# Fitting a helical minibinder to NIS_0256

A phenylalanine projects from a helix near the N-terminus of the nucleoid-associated protein NIS_0256 from Campylobacterota, offering a broad nonpolar ring for a partner to cover. This protein is our target, and its partner is an 85-residue minibinder.

Target sequence: MFDKMNLGDLGKVFEEIQERAKKLQEEQESKSFIAKSGGGLIKVTANGKGEIIDIEIDDSLLEDKDSLQILLISAINDVLKMVEEDKQRSALSMMTPDIFGQK

Starting binder: SDEDDAVLKEMYRIAKGILRSLMVDPESLSVEELEEQIAEGREARRILERIARRPKFRDSAEAVIFFVDQHISHTEKELRKRRAA

Structure prediction before any mutation:
């Protein structure tokens, strides 16, 4: 399939790749992910780029440093895992064989 | 030009290689294979960065770099899991 493409067709393949990369970047910037720990005592929000943008801590934890640390680490690790899994899924969906085979 | 044609063909070779790599589950790879994938990705990235210095190819090269970076990141995460186990 690819061995039948001329150089003009290669240019069109790269235009399509550019469009898909821009779309994926925009989706990553607009997505948010939420993880909770301690039955909701801690809520951490991250965007699709993996930046933590909000942390909510229940007042009941403010006098319990050990519980606060454990639950915060748990929620942060969970939300970062969600972001990484989404990045991989999105990249696979955008970089499909049909770019190279159908054009 | 012949030089422009060669650049397009090199970017195409890299993009096709990344597609193939993305189709492989990193959990199915050995530590040595994971390290090889990361090294190949980094080399591809260096080539594409050089190409991106040319304005004509900048947007195309940066788009391929984006997918190369996704591949490297995902592969490095699997390698770190293996080394922490």
């Amino acid at each position: 399939m690819f061995d039948k493409m001329n150089l003009g067709d290669l240019g069109k393949v790269f235009e399509e790749i550019q469009e898909r990369a821009k779309k994926l970047q925009e989706e990553q910037e607009s997505k948010s992910f939420i993880a909770k720990s301690g039955g909701g005592l801690i809520k951490v929000t991250a965007n699709g780029k993996g930046e933590i943008i909000d942390i909510e801590i229940d007042d009941s934890l403010l006098e319990d440093k050990d519980s606060l640390q454990i639950l915060l680490i748990s929620a942060i690790n969970d939300v970062l895992k969600m972001v990484e899994e989404d990045k991989q899924r999105s990249a696979l969906s955008m970089m499909t064989p049909d770019i190279f085979g159908q054009k | 030009s012949d030089e422009d044609d060669a650049v397009l063909k090199e970017m195409y070779r890299i993009a096709k290689g990344i597609l193939r790599s993305l189709m492989v589950d990193p959990e199915s790879l050995s530590v040595e294979e994971l390290e090889e994938q990361i090294a190949e990705g980094r080399e591809a990235r260096r080539i594409l960065e050089r190409i991106a210095r040319r304005p004509k190819f900048r947007d195309s090269a940066e788009a391929v770099i984006f997918f190369v970076d996704q591949h490297i990141s995902h592969t490095e995460k699997e390698l770190r899991k293996r080394r922490a186990a």

The structures here are computed models, and every effect on binding comes from a calculation rather than an experiment.

The ring belongs to target Phe14, and binder Leu8, Met11, Tyr12, Ser60 and Val64 gather around it from helices 1 and 3. Each round makes one or two mutations in the template, meaning the best binder so far.

## The aromatic contacts

Round 1 combines L19I and F67W. Binder Leu19, in helix 1, touches target Met95, Thr96, Pro97 and Phe100, while Phe67, in helix 3, sits among target Ile17, Ala21, Ala91, Met94 and Met95. Predicted target binding is greatly diminished. The mutant cannot be placed reliably on the target. Tryptophan may be too bulky here, but either mutation could be responsible.

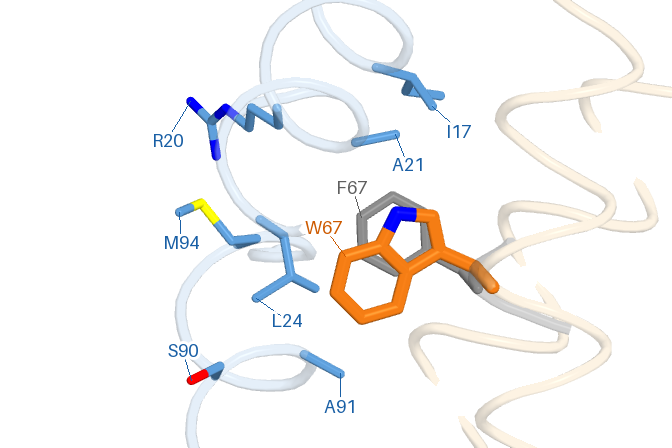
F67W overlaid on the template's pose near target Ile17, Ala21, Ala91 and Met94, with the old side chain gray, the new one orange and target residues blue. The close-ups each come from a single predicted structure, whose polar contacts are dashed; the text follows the consensus of the predictions, so the two can differ.

Round 2 pairs Y12I with F66N. Binder Tyr12 contacts target Phe2, Met5, Leu10, Phe14 and Phe100, and binder Phe66 lies against target Ala21, Leu24 and Gln25. The mutant is expected to bind far less avidly than the template. No dependable arrangement emerges, plausibly because removing both rings sacrifices too much packing surface.

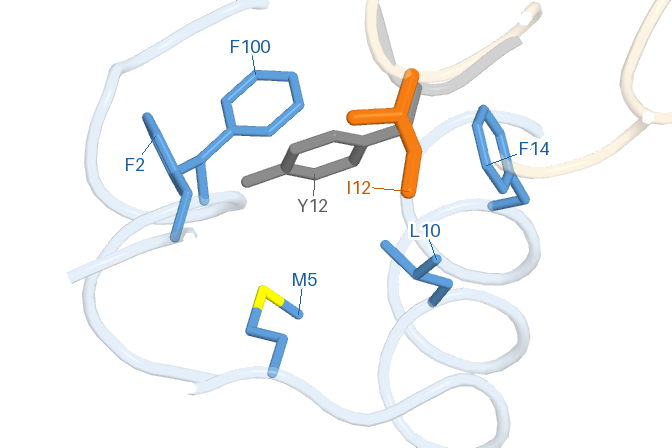
Y12I overlaid on the template's pose among target Phe2, Met5, Leu10, Phe14 and Phe100.

## The ends and flank of the interface

Round 3 makes D5A early in helix 1, where Asp5 rests against target Leu7. The predicted effect on binding is an improvement, and this mutant becomes the template. Ala5 only grazes that leucine, and binder Tyr12 loses target Phe2, so added packing is not the explanation. Removing a carboxylate from beside a nonpolar residue may help.

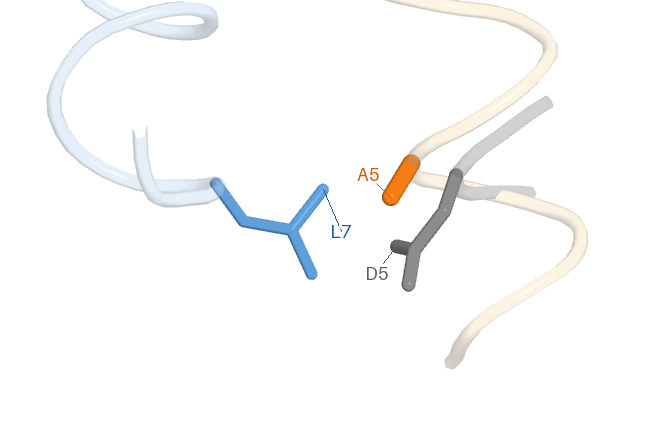
D5A beside target Leu7.

Round 4 introduces F66Q and H74W in helix 3. Phe66 covers the patch around target Leu24, and His74 touches and hydrogen-bonds to target Gln88. Compared with the template, the pair produces much looser predicted binding. The model yields no trustworthy contacts. Losing the ring at 66, crowding at 74, or both could be the cause.

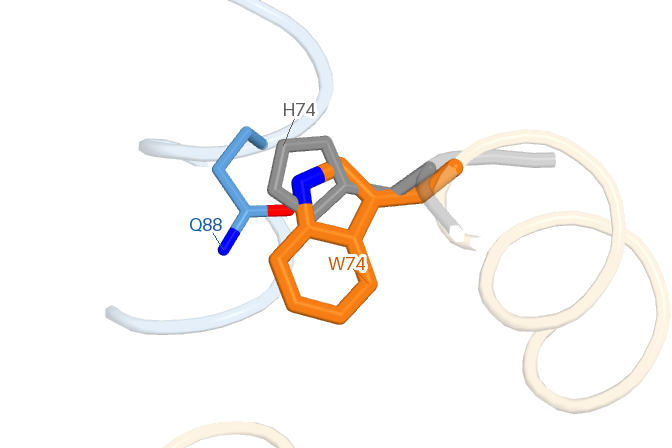
H74W overlaid on the template's pose beside target Gln88.

Round 5 tests A5R, replacing the alanine that grazes target Leu7. The mutation makes for an essentially unchanged binder in the prediction, so Ala5 stays. Arg5 finds no lasting partner, while binder Tyr12 regains target Phe2 and binder His74 loses its hydrogen bond. Since alanine and arginine fare alike, avoiding aspartate here may matter more than size.

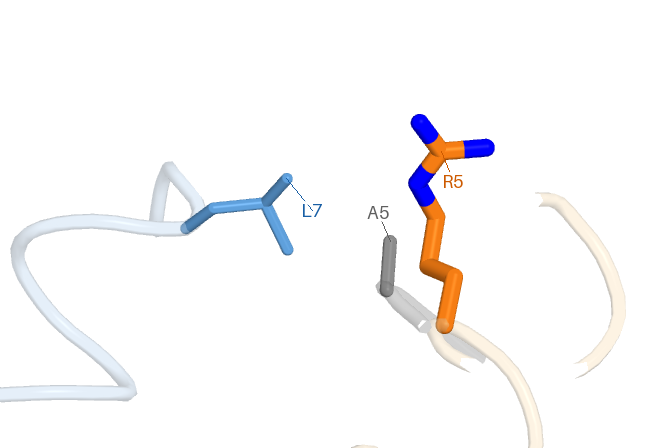
A5R beside target Leu7.

## Along the target helix bearing Ala91

Round 6 combines L22Y and Q70I. Binder Leu22 touches target Met95, and binder Gln70 touches target Ala91. Under these mutations the interface is predicted to become much stronger, and both enter the template. Tyr22 spreads across target Gln88, Ala91, Leu92 and Met95, while Ile70 meets target Lys87 and Ala91. Wider nonpolar coverage of this helix probably outweighs the loss of the hydrogen bond from binder His74, although the two mutations' shares cannot be separated.

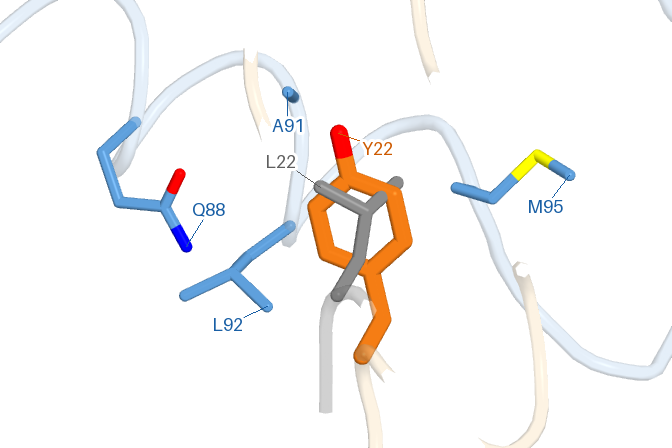
L22Y with target Gln88, Ala91, Leu92 and Met95.

Round 7 makes F66H and K77N. Binder Phe66 contacts target Ala21, Leu24, Gln25 and Gln28, and binder Lys77 leans on target Glu84. In this mutant, computed binding is sharply diminished. The binder's placement is uncertain, as with both earlier polar replacements of Phe66. That pattern suggests a need for a nonpolar ring, but each replacement comes with a second mutation.

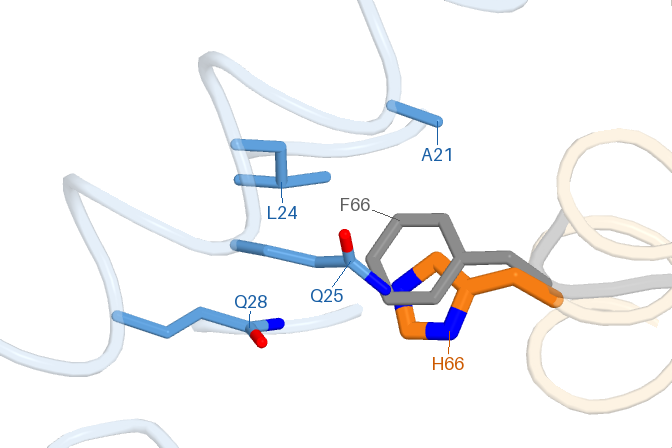
F66H overlaid on the template's pose near target Ala21, Leu24, Gln25 and Gln28.

## The rim and a binder loop

Round 8 pairs K9I with D59L. Binder Lys9 and Asp59 just brush target Leu10 and Gln18, respectively. The mutant is expected to bind about as the template does, and is not kept. Ile9 reaches target Phe2, while Leu59 still only skims target Gln18. These positions may be too exposed for hydrophobic side chains to bury much surface.

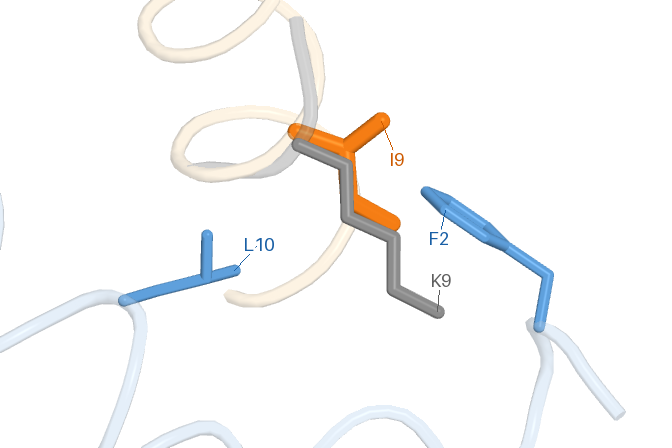
K9I near target Phe2 and Leu10.

Round 9 places V24R in a binder loop, where Val24 has no persistent contact with the target. The predicted effect is neutral, and the template stands. Arg24 likewise finds no partner and probably faces solvent.

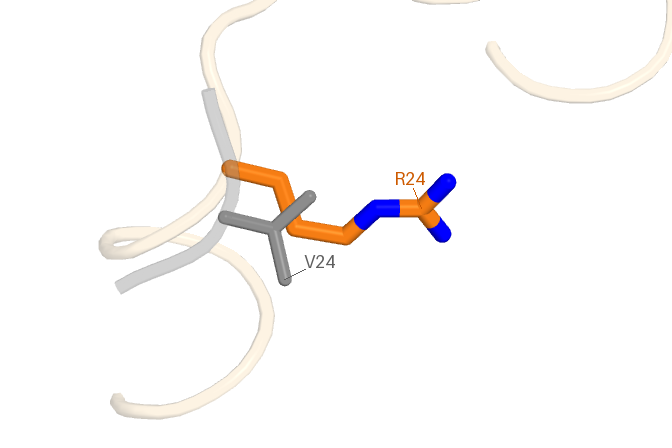
V24R, with no target residue near enough to be drawn.

## Around target Met95 and Ala91

Round 10 tests F67Y alone. Binder Phe67 bridges target Ile17, Arg20 and Ala21 on one side and Ala91, Met94 and Met95 on the other. The mutation produces looser predicted binding than the template. Tyr67 keeps all these neighbors except Arg20. Its added hydroxyl probably fits poorly in a largely nonpolar pocket, where shedding water is costly.

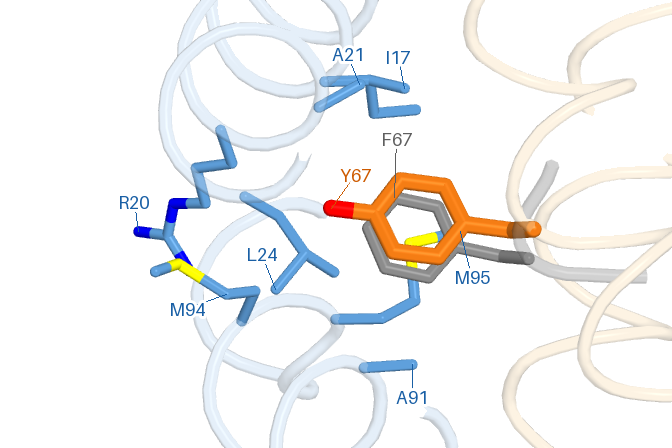
F67Y among target Ile17, Arg20, Ala21, Ala91, Met94 and Met95.

Round 11 combines L19V and H74I. Binder Leu19 touches target Met95, Thr96, Pro97 and Phe100, and binder His74 touches target Gln88. The pair makes for a better predicted binder and is carried forward. Val19 retains all four neighbors, and Ile74 adds target Leu92 to Gln88. Elsewhere, binder Val64 gains target Ile17 and binder Phe67 loses target Met94. Extra nonpolar packing at 74 is a plausible reason, but the smaller valine may also contribute.

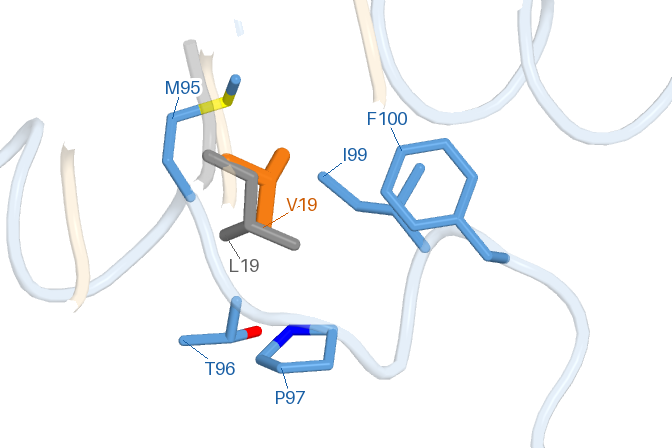
L19V beside target Met95, Thr96, Pro97, Ile99 and Phe100.

Round 12 introduces F67M and R80E. Binder Phe67 spans target Ile17, Arg20, Ala21, Ala91 and Met95, whereas binder Arg80 has no stable target partner. The modelled interface becomes weaker. Met67 holds only Met95, and Glu80 remains unengaged. Binder Leu8 gains target Leu10, but Val64 loses target Ile17. The likelier cause is that flexible methionine cannot fill the pocket as a ring does, although the charge reversal may matter too.

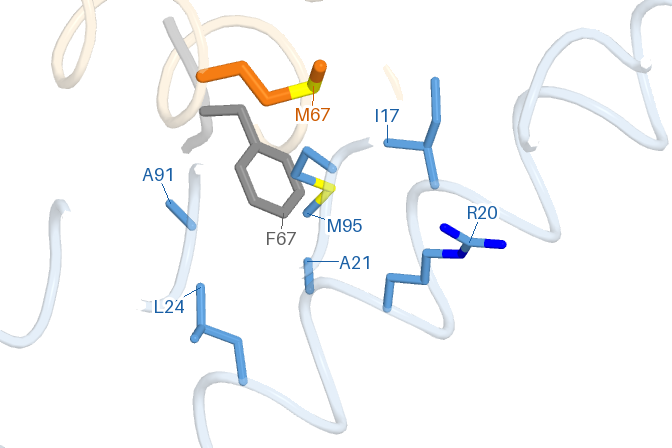
F67M among target Ile17, Arg20, Ala21, Ala91 and Met95.

Round 13 makes I70Y, where binder Ile70 lies against target Lys87, Gln88 and Ala91. Predicted binding of this mutant is greatly diminished. Tyr70 keeps Lys87 and Ala91, reaches target Leu24 and hydrogen-bonds to target Gln28. However, binder Phe67 loses target Ala91, Ile74 loses target Leu92, and Lys77 loses a salt bridge to target Glu85. The large ring seems to make its own contacts at the expense of its neighbors along helix 3.

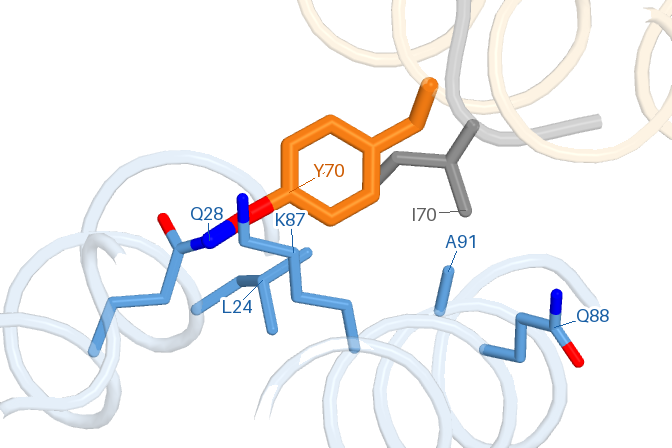
I70Y with target Leu24, Gln28, Lys87, Gln88 and Ala91.

Round 14 applies Y22L and I70Q, restoring two starting residues. Binder Tyr22 now covers target Ala91, Leu92 and Met95, and Ile70 meets target Lys87, Gln88 and Ala91. The mutant is predicted to bind far less avidly than the template. Leu22 misses Leu92, and Gln70 keeps only Ala91 while hydrogen-bonding to target Gln28. Among other changes, binder Phe67 and Ile74 again lose target Ala91 and Leu92, respectively. As in round 13, the hydrogen bond apparently cannot repay the lost packing.

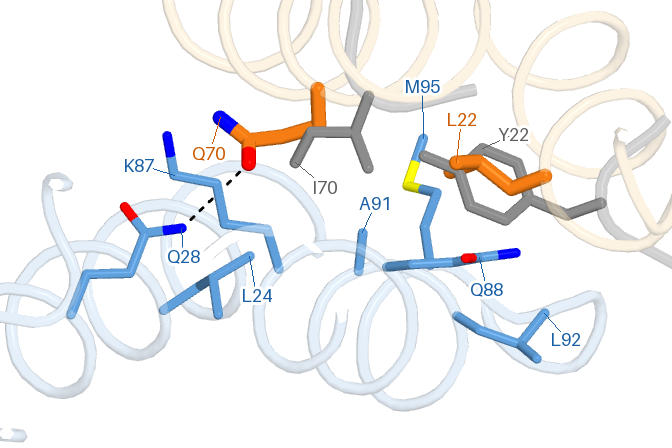
I70Q and Y22L with target Gln28, Lys87, Gln88, Ala91, Leu92 and Met95.

## Around target Phe14 and Phe100

Round 15 pairs M11L with A15Y in helix 1. Met11 touches target Phe14, and Ala15 touches target Phe100. Judged against the template, the computed effect on binding is a reduction. Leu11 keeps Phe14, and Tyr15 meets target Val13, Phe14 and Ile17. Binder positions 12, 15 and 16 all lose target Phe100, however, and Val19 loses target Met95. Bulk at 15 may push that target segment away, though A15Y is not tested alone.

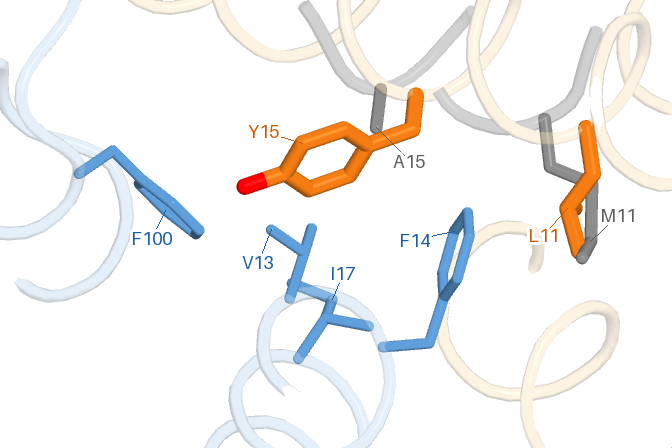
A15Y and M11L near target Val13, Phe14, Ile17 and Phe100.

Round 16 combines K16H and F67L. Binder Lys16 rests on target Phe100, and Phe67 occupies the pocket between target Ile17 and Ala91. The pair produces looser predicted binding than the template. His16 touches target Phe2 and Phe100, while Leu67 retains only target Ala21 and Met95. The binder shifts, rearranging the contacts of helix 1. An underfilled pocket would agree with round 12, but K16H may share responsibility.

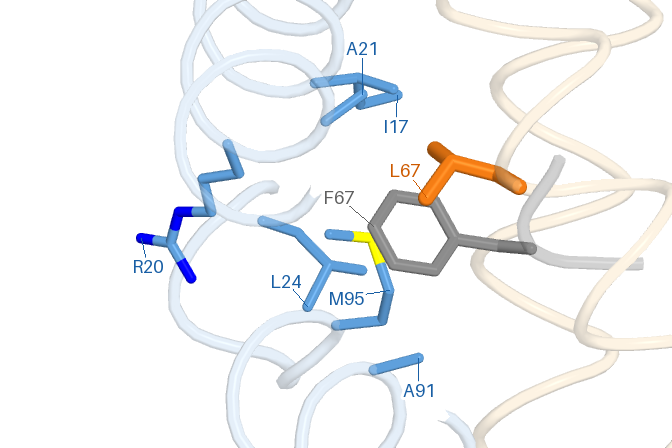
F67L among target Ile17, Arg20, Ala21, Ala91 and Met95.

## The interface as a whole

The best design is the round 11 mutant, carrying D5A, L19V, L22Y, Q70I and H74I. Its interface is modelled with confidence, and it is predicted to bind far better than the starting binder.

Final binder: SDEDAAVLKEMYRIAKGIVRSYMVDPESLSVEELEEQIAEGREARRILERIARRPKFRDSAEAVIFFVDIHISITEKELRKRRAA

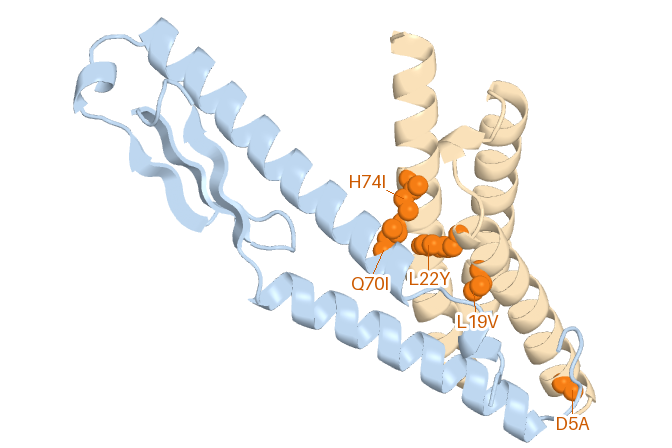
The final complex, with the target pale blue, the binder pale orange and side chains that differ from the start shown as orange spheres.

The predictions favor a continuous nonpolar face with carefully sized side chains. At its center, binder Phe67 bridges two target helices, and no variant replacing it does as well. Binder Tyr22 and Ile70 together give the largest gain, covering the surface around target Ala91, and Val19 with Ile74 adds more. Binder Tyr12 beside target Phe14, Phe66 beside target Leu24 and a small residue at 15 appear worth keeping, although that evidence comes from paired mutations. Polar contacts finish the edges, with binder Ser60, Ser73 and Lys77 meeting target Gln18, Gln88 and Glu85, respectively.

The changes tried at binder positions 9, 24 and 59 offer little. The predictions disfavor aspartate at 5, a hydroxyl or a nonaromatic side chain at 67, tyrosine at 70 and probably polar residues at 66. They also argue against any new contact that costs neighboring residues their packing.